User: What chemical problem does this site on pyridoxine/pyridoxamine 5'-phosphate oxidase pose for a 67-residue minibinder?

Target: MDISKLRKKYEEEGIDSATALGDPIEQFKIWYVQAKEAVIPEPDAAVIASVNEEEYPSSRFVLVRKVDGDGFVFFTNYRSDKATSFALSPKVSLTFGWLPLHRQIRIHGLVEVATEKESDEYFSQRPRGHQIGAWASPQGQVIQDRKTLEGRYKEISERFGDGPIPRPEHWGGYRIRPTMVEFWQGRPDRLHDRLRYTRGSDGWLIQRLAP

Starting binder: QNKSNSEIVEELIQKLYKAVRAGDIEETKKLLEEIKERDPDQFYYHKGRLSILYDENVELFLLLSEF

Folding the sequences together gives this model.
């Protein structure tokens, strides 16, 4: 599929409150399928921002691997710098940039640790090399030498042999429960569409915002 | 049905990300080598992108460091 033709199609269609779904997670899933159809590499990539212990905004890329009625889930090392920030302040943002389609999605939410069951289930489905890597990269340590990391990978691989690899305690999921989701669609006339969902007492308030 | 080099590279890039998600390190290496030969600028871009997106993936880190 020619991405330029898809971009033109979506720019001409725009996004409007009268036709958008009432649930922003379901609306996100529609745009996610369209990003996949446009063959955007790793469309589940997003920037997560948090407030760190020095009160700076701090951001990095994560891969959002699960989206359900309760929000957005990614998996990481629980002892990473981003995880420390979540413990201090659970208010985070996610930003998806599907720039080849002139699209952006901005999310505000509250982050929480995913359940042990969710984390175990996801880990068990991971490719074996990813599972070994989760064990090989120790929490809170910076590996300065490639050969040291190679050695740890080999040691872990040998430890588990051909047997199942359990999820390490320091690796698992975070769930972001959205309180705001905004869809941004570029238009041919420079007047992009901004459709913002805000969590209310009885569902979601949908508002079209000025550019 | 002759594809342009850019069309071939686009297809190789899609296969690359699928191989990375599948943990297929041999196919990932093969695809990186072919992309590098056909379009060094796209190779460099995606090598960097993979490094950022999979920064906690030890196996991929080790592979990418060979390039």
């Amino acid at each position: 599929m020619d991405i330029s033709k898809l971009r033109k199609k979506y720019e001409e269609e725009g996004i409007d409150s009268a036709t958008a779904l009432g649930d922003p997670i379901e609306q996100f899933k529609i745009w996610y399928v369209q990003a996949k159809e446009a063959v955007i590499p790793e469309p589940d990539a997003a920037v997560i921002a948090s407030v760190n212990e020095e009160e700076y905004p701090s951001s990095r890329f994560v891969l959002v691997r699960k989206v359900d009625g309760d929000g957005f889930v990614f998996f990481t090392n629980y002892r990473s710098d981003k995880a420390t920030s979540f413990a201090l302040s659970p208010k985070v943002s996610l930003t998806f940039g599907w720039l080849p389609l002139h699209r952006q999605i901005r999310i505000h939410g509250l982050v929480e640790v995913a359940t042990e069951k969710e984390s175990d289930e996801y880990f068990s489905q991971r490719p074996r090399g990813h599972q070994i890597g989760a064990w090989a990269s120790p929490q809170g340590q910076v590996i300065q030498d490639r050969k040291t990391l190679e050695g740890r990978y080999k040691e872990i691989s040998e430890r588990f042999g051909d047997g199942p690899i359990p999820r390490p305690e320091h690796w698992g999921g975070y769930r972001i429960r959205p309180t705001m989701v905004e869809f941004w669609q570029g238009r041919p006339d420079r007047l992009h569409d901004r459709l913002r969902y805000t969590r209310g007492s009885d569902g979601w308030l949908i508002q079209r915002l000025a550019p | 049905q002759n594809k342009s080099n850019s069309e071939i590279v686009e297809e190789l890039i899609q296969k690359l990300y699928k191989a990375v998600r599948a943990g297929d390190i041999e196919e990932t290496k093969k695809l990186l080598e072919e992309i590098k030969e056909r379009d060094p600028d796209q190779f460099y871009y995606h090598k960097g992108r993979l490094s950022i997106l999979y920064d906690e993936n030890v196996e991929l880190f080790l592979l990418l460091s060979e390039f």

Model: The site mixes greasy patches with acidic and basic side chains, so a binder must cover nonpolar surface without stranding charges. All structures and binding outcomes here are computed, not measured. Each step alters the working design, the best binder so far.

User: Binder Gly23 grazes target Pro127 and His130. Would tryptophan in place of Gly23 make the binder better?

Model: Probably not; it looks far worse. No reliable pose emerges. The loop, as it stands, may not accommodate so large a ring.

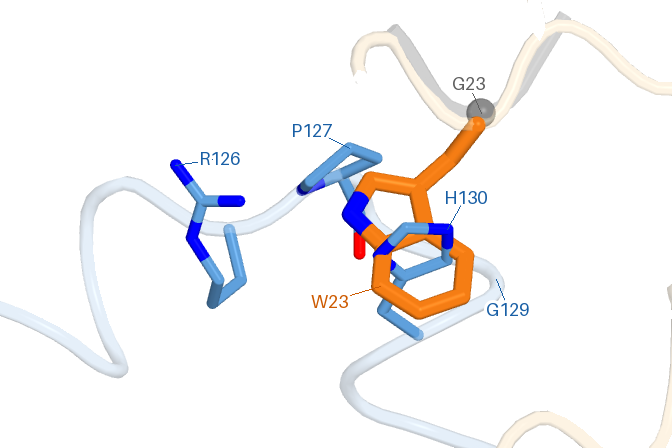
Tryptophan in place of Gly23, overlaid on the earlier pose near target Pro127 and His130, with the old residue gray, the new orange and the target blue. Each close-up shows one of several predicted models, with close polar atoms joined by dashes; the text goes by what most predictions agree on, which may be fewer bonds.

User: Binder Glu10, in helix 1, has no lasting target contact. Determine whether predicted binding rises with leucine in place of Glu10.

Model: Yes, it rises in the prediction, and this becomes the working design. Leu10 makes no lasting contact either, though binder Asn57 now packs against target His130. The benefit may be indirect, perhaps a steadier helix.

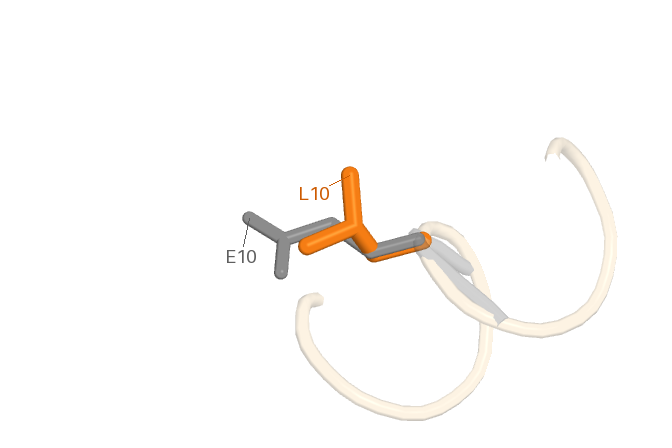
Leucine in place of Glu10, with no target residue near enough to draw.

User: Binder Glu56 hydrogen-bonds to target Thr76 and the Asn77 backbone, and pairs with Lys82. With aspartate in place of Glu56 and asparagine in place of Gly23, how would the binder fare?

Model: Likely far worse than the working design. No dependable pose results. Aspartate may be too short to reach those partners, but either substitution could be responsible.

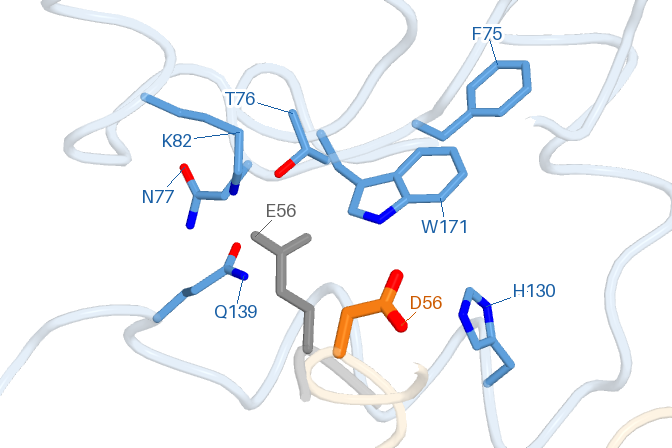
Aspartate in place of Glu56, near target Thr76, Asn77 and Lys82.

User: Leucine in place of Glu11, which has no stable target contact, plus tryptophan in place of Gly23: keep or toss?

Model: Toss; predicted binding worsens sharply. The pose is again uncertain, so Leu11 does not rescue the tryptophan.

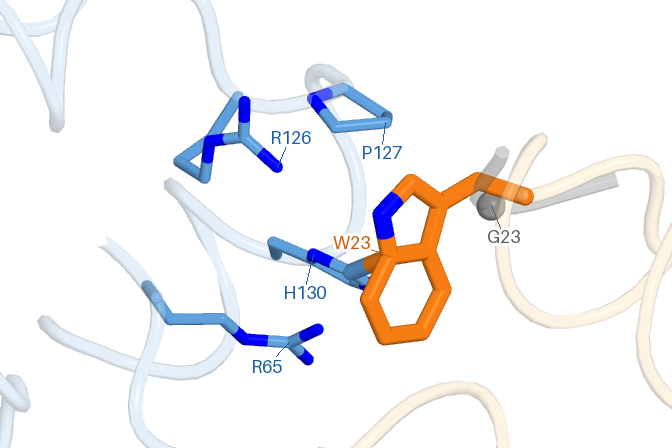
Tryptophan in place of Gly23, near target Arg126, Pro127 and His130.

User: Binder Ile52 rests on target Phe61, and binder Asn57 packs and hydrogen-bonds with target His130. Would leucine in place of Ile52 and aspartate in place of Asn57 help?

Model: Probably not; the pair looks worse. Leu52 keeps its contact, while Asp57 keeps the hydrogen bond but loses the packing. The added charge may be unwelcome, though neither substitution is isolated.

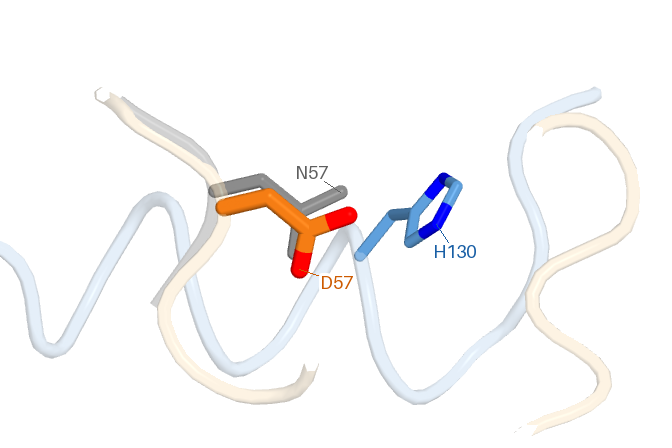
Aspartate in place of Asn57, beside target His130.

User: Binder Leu53 nestles among target Glu42, Ala45, Phe61 and Leu63, and binder Glu66 pairs with target Arg146. Does predicted binding rise with valine in place of Leu53 and phenylalanine in place of Glu66?

Model: No, it is predicted to fall. Val53 no longer reaches target Ala45 or Phe61, and Phe66 lies against Arg146 without a salt bridge. Either loss could matter.

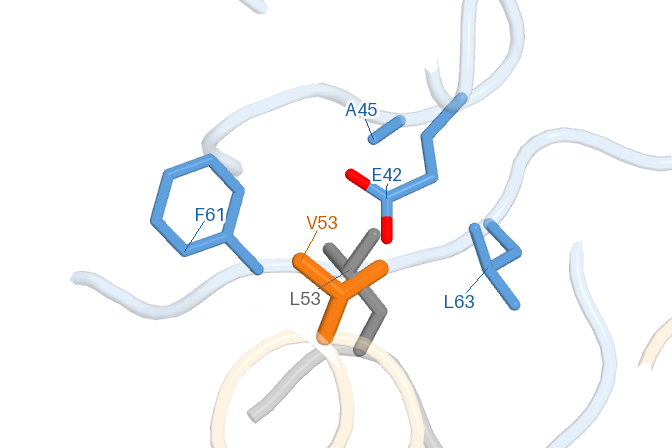
Valine in place of Leu53, among target Glu42, Ala45, Phe61 and Leu63.

User: Binder Arg49 packs on target Pro41 and hydrogen-bonds to its backbone. How would the binder fare with phenylalanine in place of Arg49?

Model: Likely on par with the working design, which stays. Phe49 leaves Pro41 for target Phe61, apparently an even trade of a polar contact for an aromatic one.

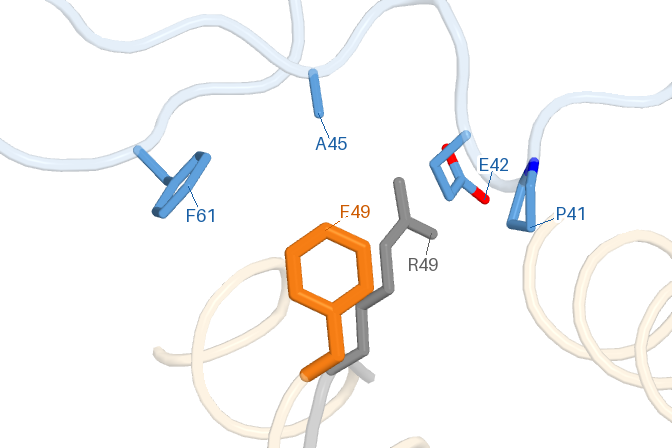
Phenylalanine in place of Arg49, near target Pro41, Ala45 and Phe61.

User: Binder Ala22 brushes target Pro127, and binder Leu60 has no persistent target contact. Leucine in place of Ala22 with valine in place of Leu60: keep or toss?

Model: Keep; predicted binding improves, and both substitutions join the working design. Leu22 still only brushes Pro127, while Val60 packs against target His130. That new contact may explain the gain, but the credit cannot be divided.

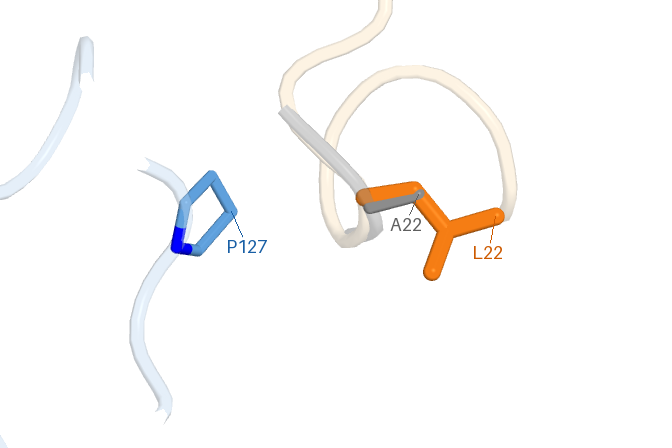
Leucine in place of Ala22, beside target Pro127.

User: Binder Leu62, in helix 4, lies against target Arg146, Glu150 and Tyr153. Would glutamine in place of Leu62 improve the binder?

Model: Probably not; it looks far worse, with no trustworthy pose. Despite its charges, this patch probably offers side-chain carbons and a ring face that suit leucine better than a polar amide.

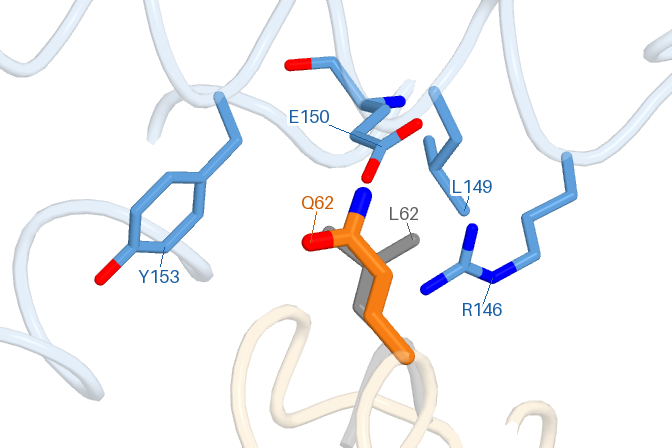
Glutamine in place of Leu62, overlaid on the earlier pose near target Arg146, Leu149, Glu150 and Tyr153.

User: Binder Leu53 still fills its nonpolar patch, and Asn57 still bonds to target His130. Determine whether predicted binding rises with valine in place of Leu53 and methionine in place of Asn57.

Model: No, it falls steeply in the prediction. Val53 again misses target Ala45 and Phe61, and Met57 touches His130 without a hydrogen bond. Valine seems too short, though methionine may share the blame.

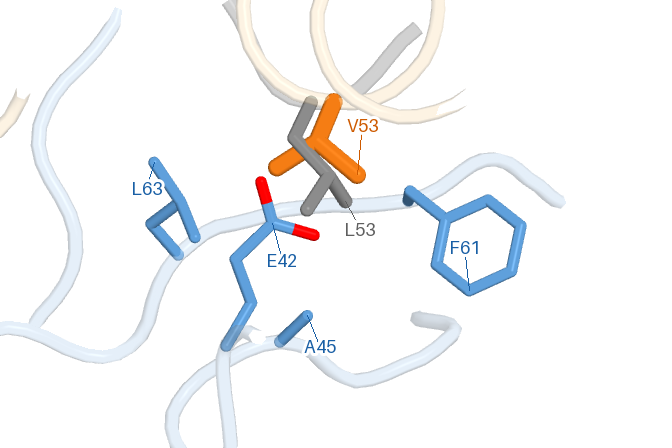
Valine in place of Leu53, facing target Glu42, Ala45, Phe61 and Leu63.

User: Binder Gly23 still skims target Pro127 and His130, and binder Arg49 bonds to the target's Pro41 backbone. How would tryptophan in place of Gly23 with phenylalanine in place of Arg49 fare?

Model: Likely far better than the working design, so both are carried forward. Trp23 spreads over target Pro127, Gly129 and His130, while Phe49 covers target Ala45 and Phe61. Binder Gln14 gains hydrogen bonds to the target backbone at Lys36 and Ile40, and binder Asn57 lets go of His130.

Neither substitution helps in earlier steps. The rings may cooperate, or the binder's Leu22 and Val60, acquired since, may allow the tryptophan to fit.

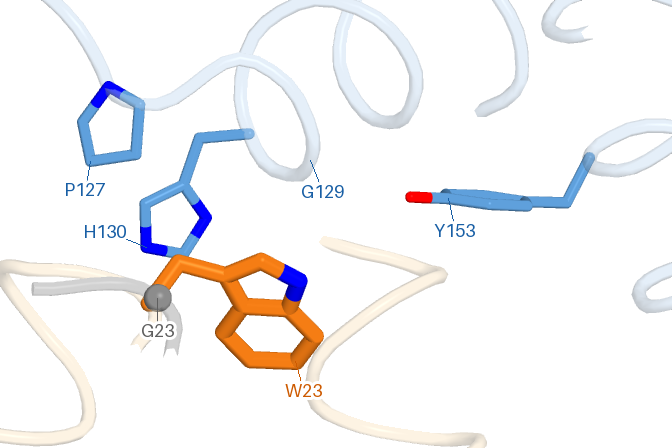
Tryptophan in place of Gly23, near target Pro127, Gly129, His130 and Tyr153.

User: Binder Tyr54 touches target Leu63 and hydrogen-bonds to Arg65, while the binder's own Phe61 covers target Leu149. Histidine in place of Tyr54 plus aspartate in place of Phe61: keep or toss?

Model: Toss; predicted binding worsens greatly. His54 bonds to target Glu42 instead, and Asp61 hardly reaches Leu149. Uncovering both target leucines is a plausible cost.

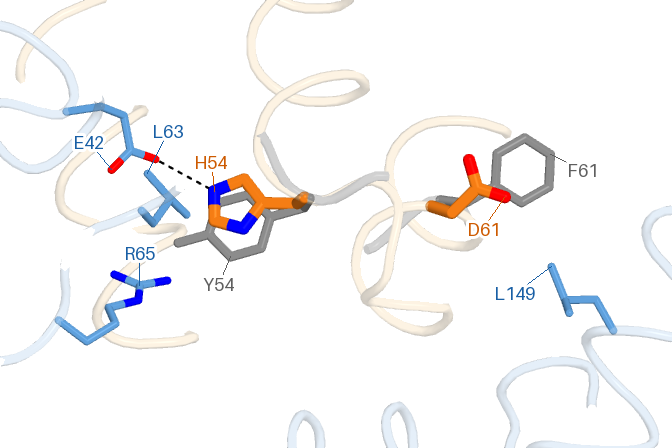
Histidine in place of Tyr54 and aspartate in place of Phe61, near target Glu42, Leu63, Arg65 and Leu149.

User: Binder Glu59 packs on target Gly129, His130 and Tyr153, hydrogen-bonding to His130. Binder Leu62 meets target Arg146, Leu149 and Glu150. Would arginine in place of Glu59 and phenylalanine in place of Leu62 be an improvement?

Model: Probably not; it looks much worse. Arg59 retains only Tyr153, and Phe62 shifts from Glu150 toward target Ile143. Charge reversal or extra bulk could be unseating helix 4.

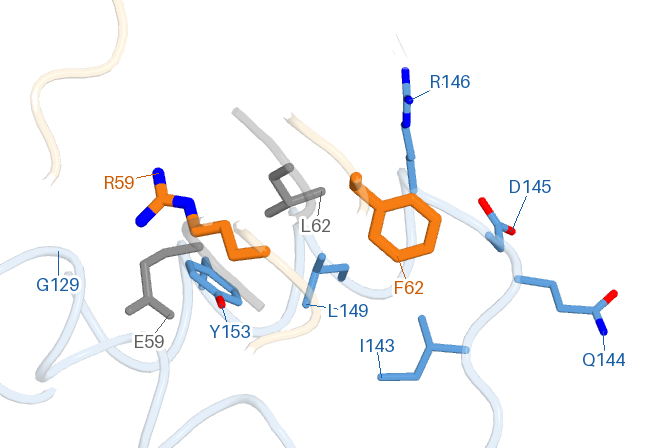
Arginine in place of Glu59 and phenylalanine in place of Leu62, near target Ile143, Arg146, Leu149 and Tyr153.

User: Starting from those same contacts, does predicted binding rise with lysine in place of Glu59 and phenylalanine in place of Leu62?

Model: No, the predicted fall is large. Phe62 keeps leucine's packing partners this time, but Lys59 also holds only target Tyr153. That casts suspicion on losing the glutamate, although phenylalanine is present in both variants.

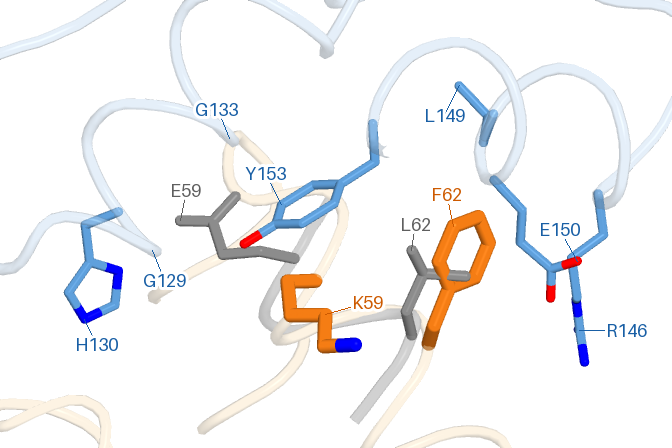
Lysine in place of Glu59 and phenylalanine in place of Leu62, near target His130, Arg146, Glu150 and Tyr153.

User: Binder Leu10 now grazes target Arg7 and Val39, and binder Phe49 covers target Ala45 and Phe61. How would valine in place of Leu10 with threonine in place of Phe49 fare?

Model: Likely worse than the working design. Neither smaller residue holds a target contact. Losing the ring's packing seems the likelier cause, though valine also suits helices less well.

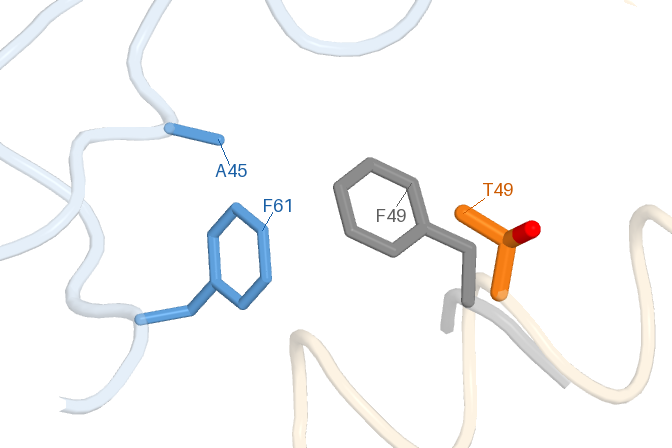
Threonine in place of Phe49, near target Ala45 and Phe61.

User: Binder Trp23 covers target Pro127, Gly129 and His130, and binder Leu53 sits on target Glu42, Ala45, Phe61 and Leu63. Glycine in place of Trp23 with isoleucine in place of Leu53: keep or toss?

Model: Toss; predicted binding worsens. Gly23 only skims the target, and Ile53 misses Ala45. Both reduce nonpolar contact, so either may contribute.

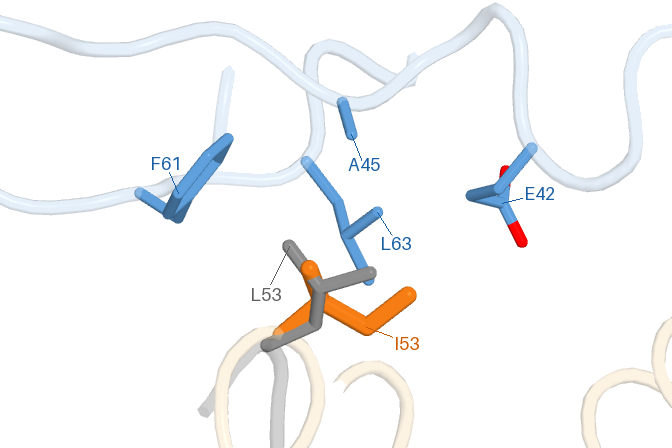
Isoleucine in place of Leu53, among target Glu42, Ala45, Phe61 and Leu63.

User: Which design is best overall, and what does this target want?

Model: The design carrying Leu10, Leu22, Trp23, Phe49 and Val60 is predicted to bind far better than the start, with a confidently modelled interface.

Final binder: QNKSNSEIVLELIQKLYKAVRLWDIEETKKLLEEIKERDPDQFYYHKGFLSILYDENVEVFLLLSEF

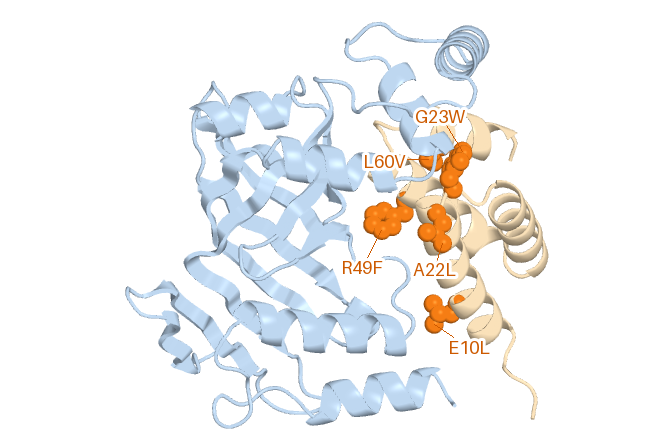
The final complex, with the target pale blue, the binder pale orange and the substituted side chains as orange spheres.

The predictions favor full nonpolar coverage. Binder Phe49, Ile52 and Leu53 gather around target Phe61, while binder Phe61 and Leu62 cover target Leu149. Binder Trp23 suits target Pro127 and His130, but is favored only alongside Leu22, Phe49 and Val60.

They also favor keeping polar side chains that reach their partners: binder Glu56 at target Thr76 and Lys82, binder Glu59 at target His130, and binder Tyr54 at target Arg65.

They argue most directly against glutamine at binder position 62. From paired substitutions, and so less certainly, they discourage valine or isoleucine at 53, threonine at 49, aspartate at 56 or 61, and a positive charge at 59.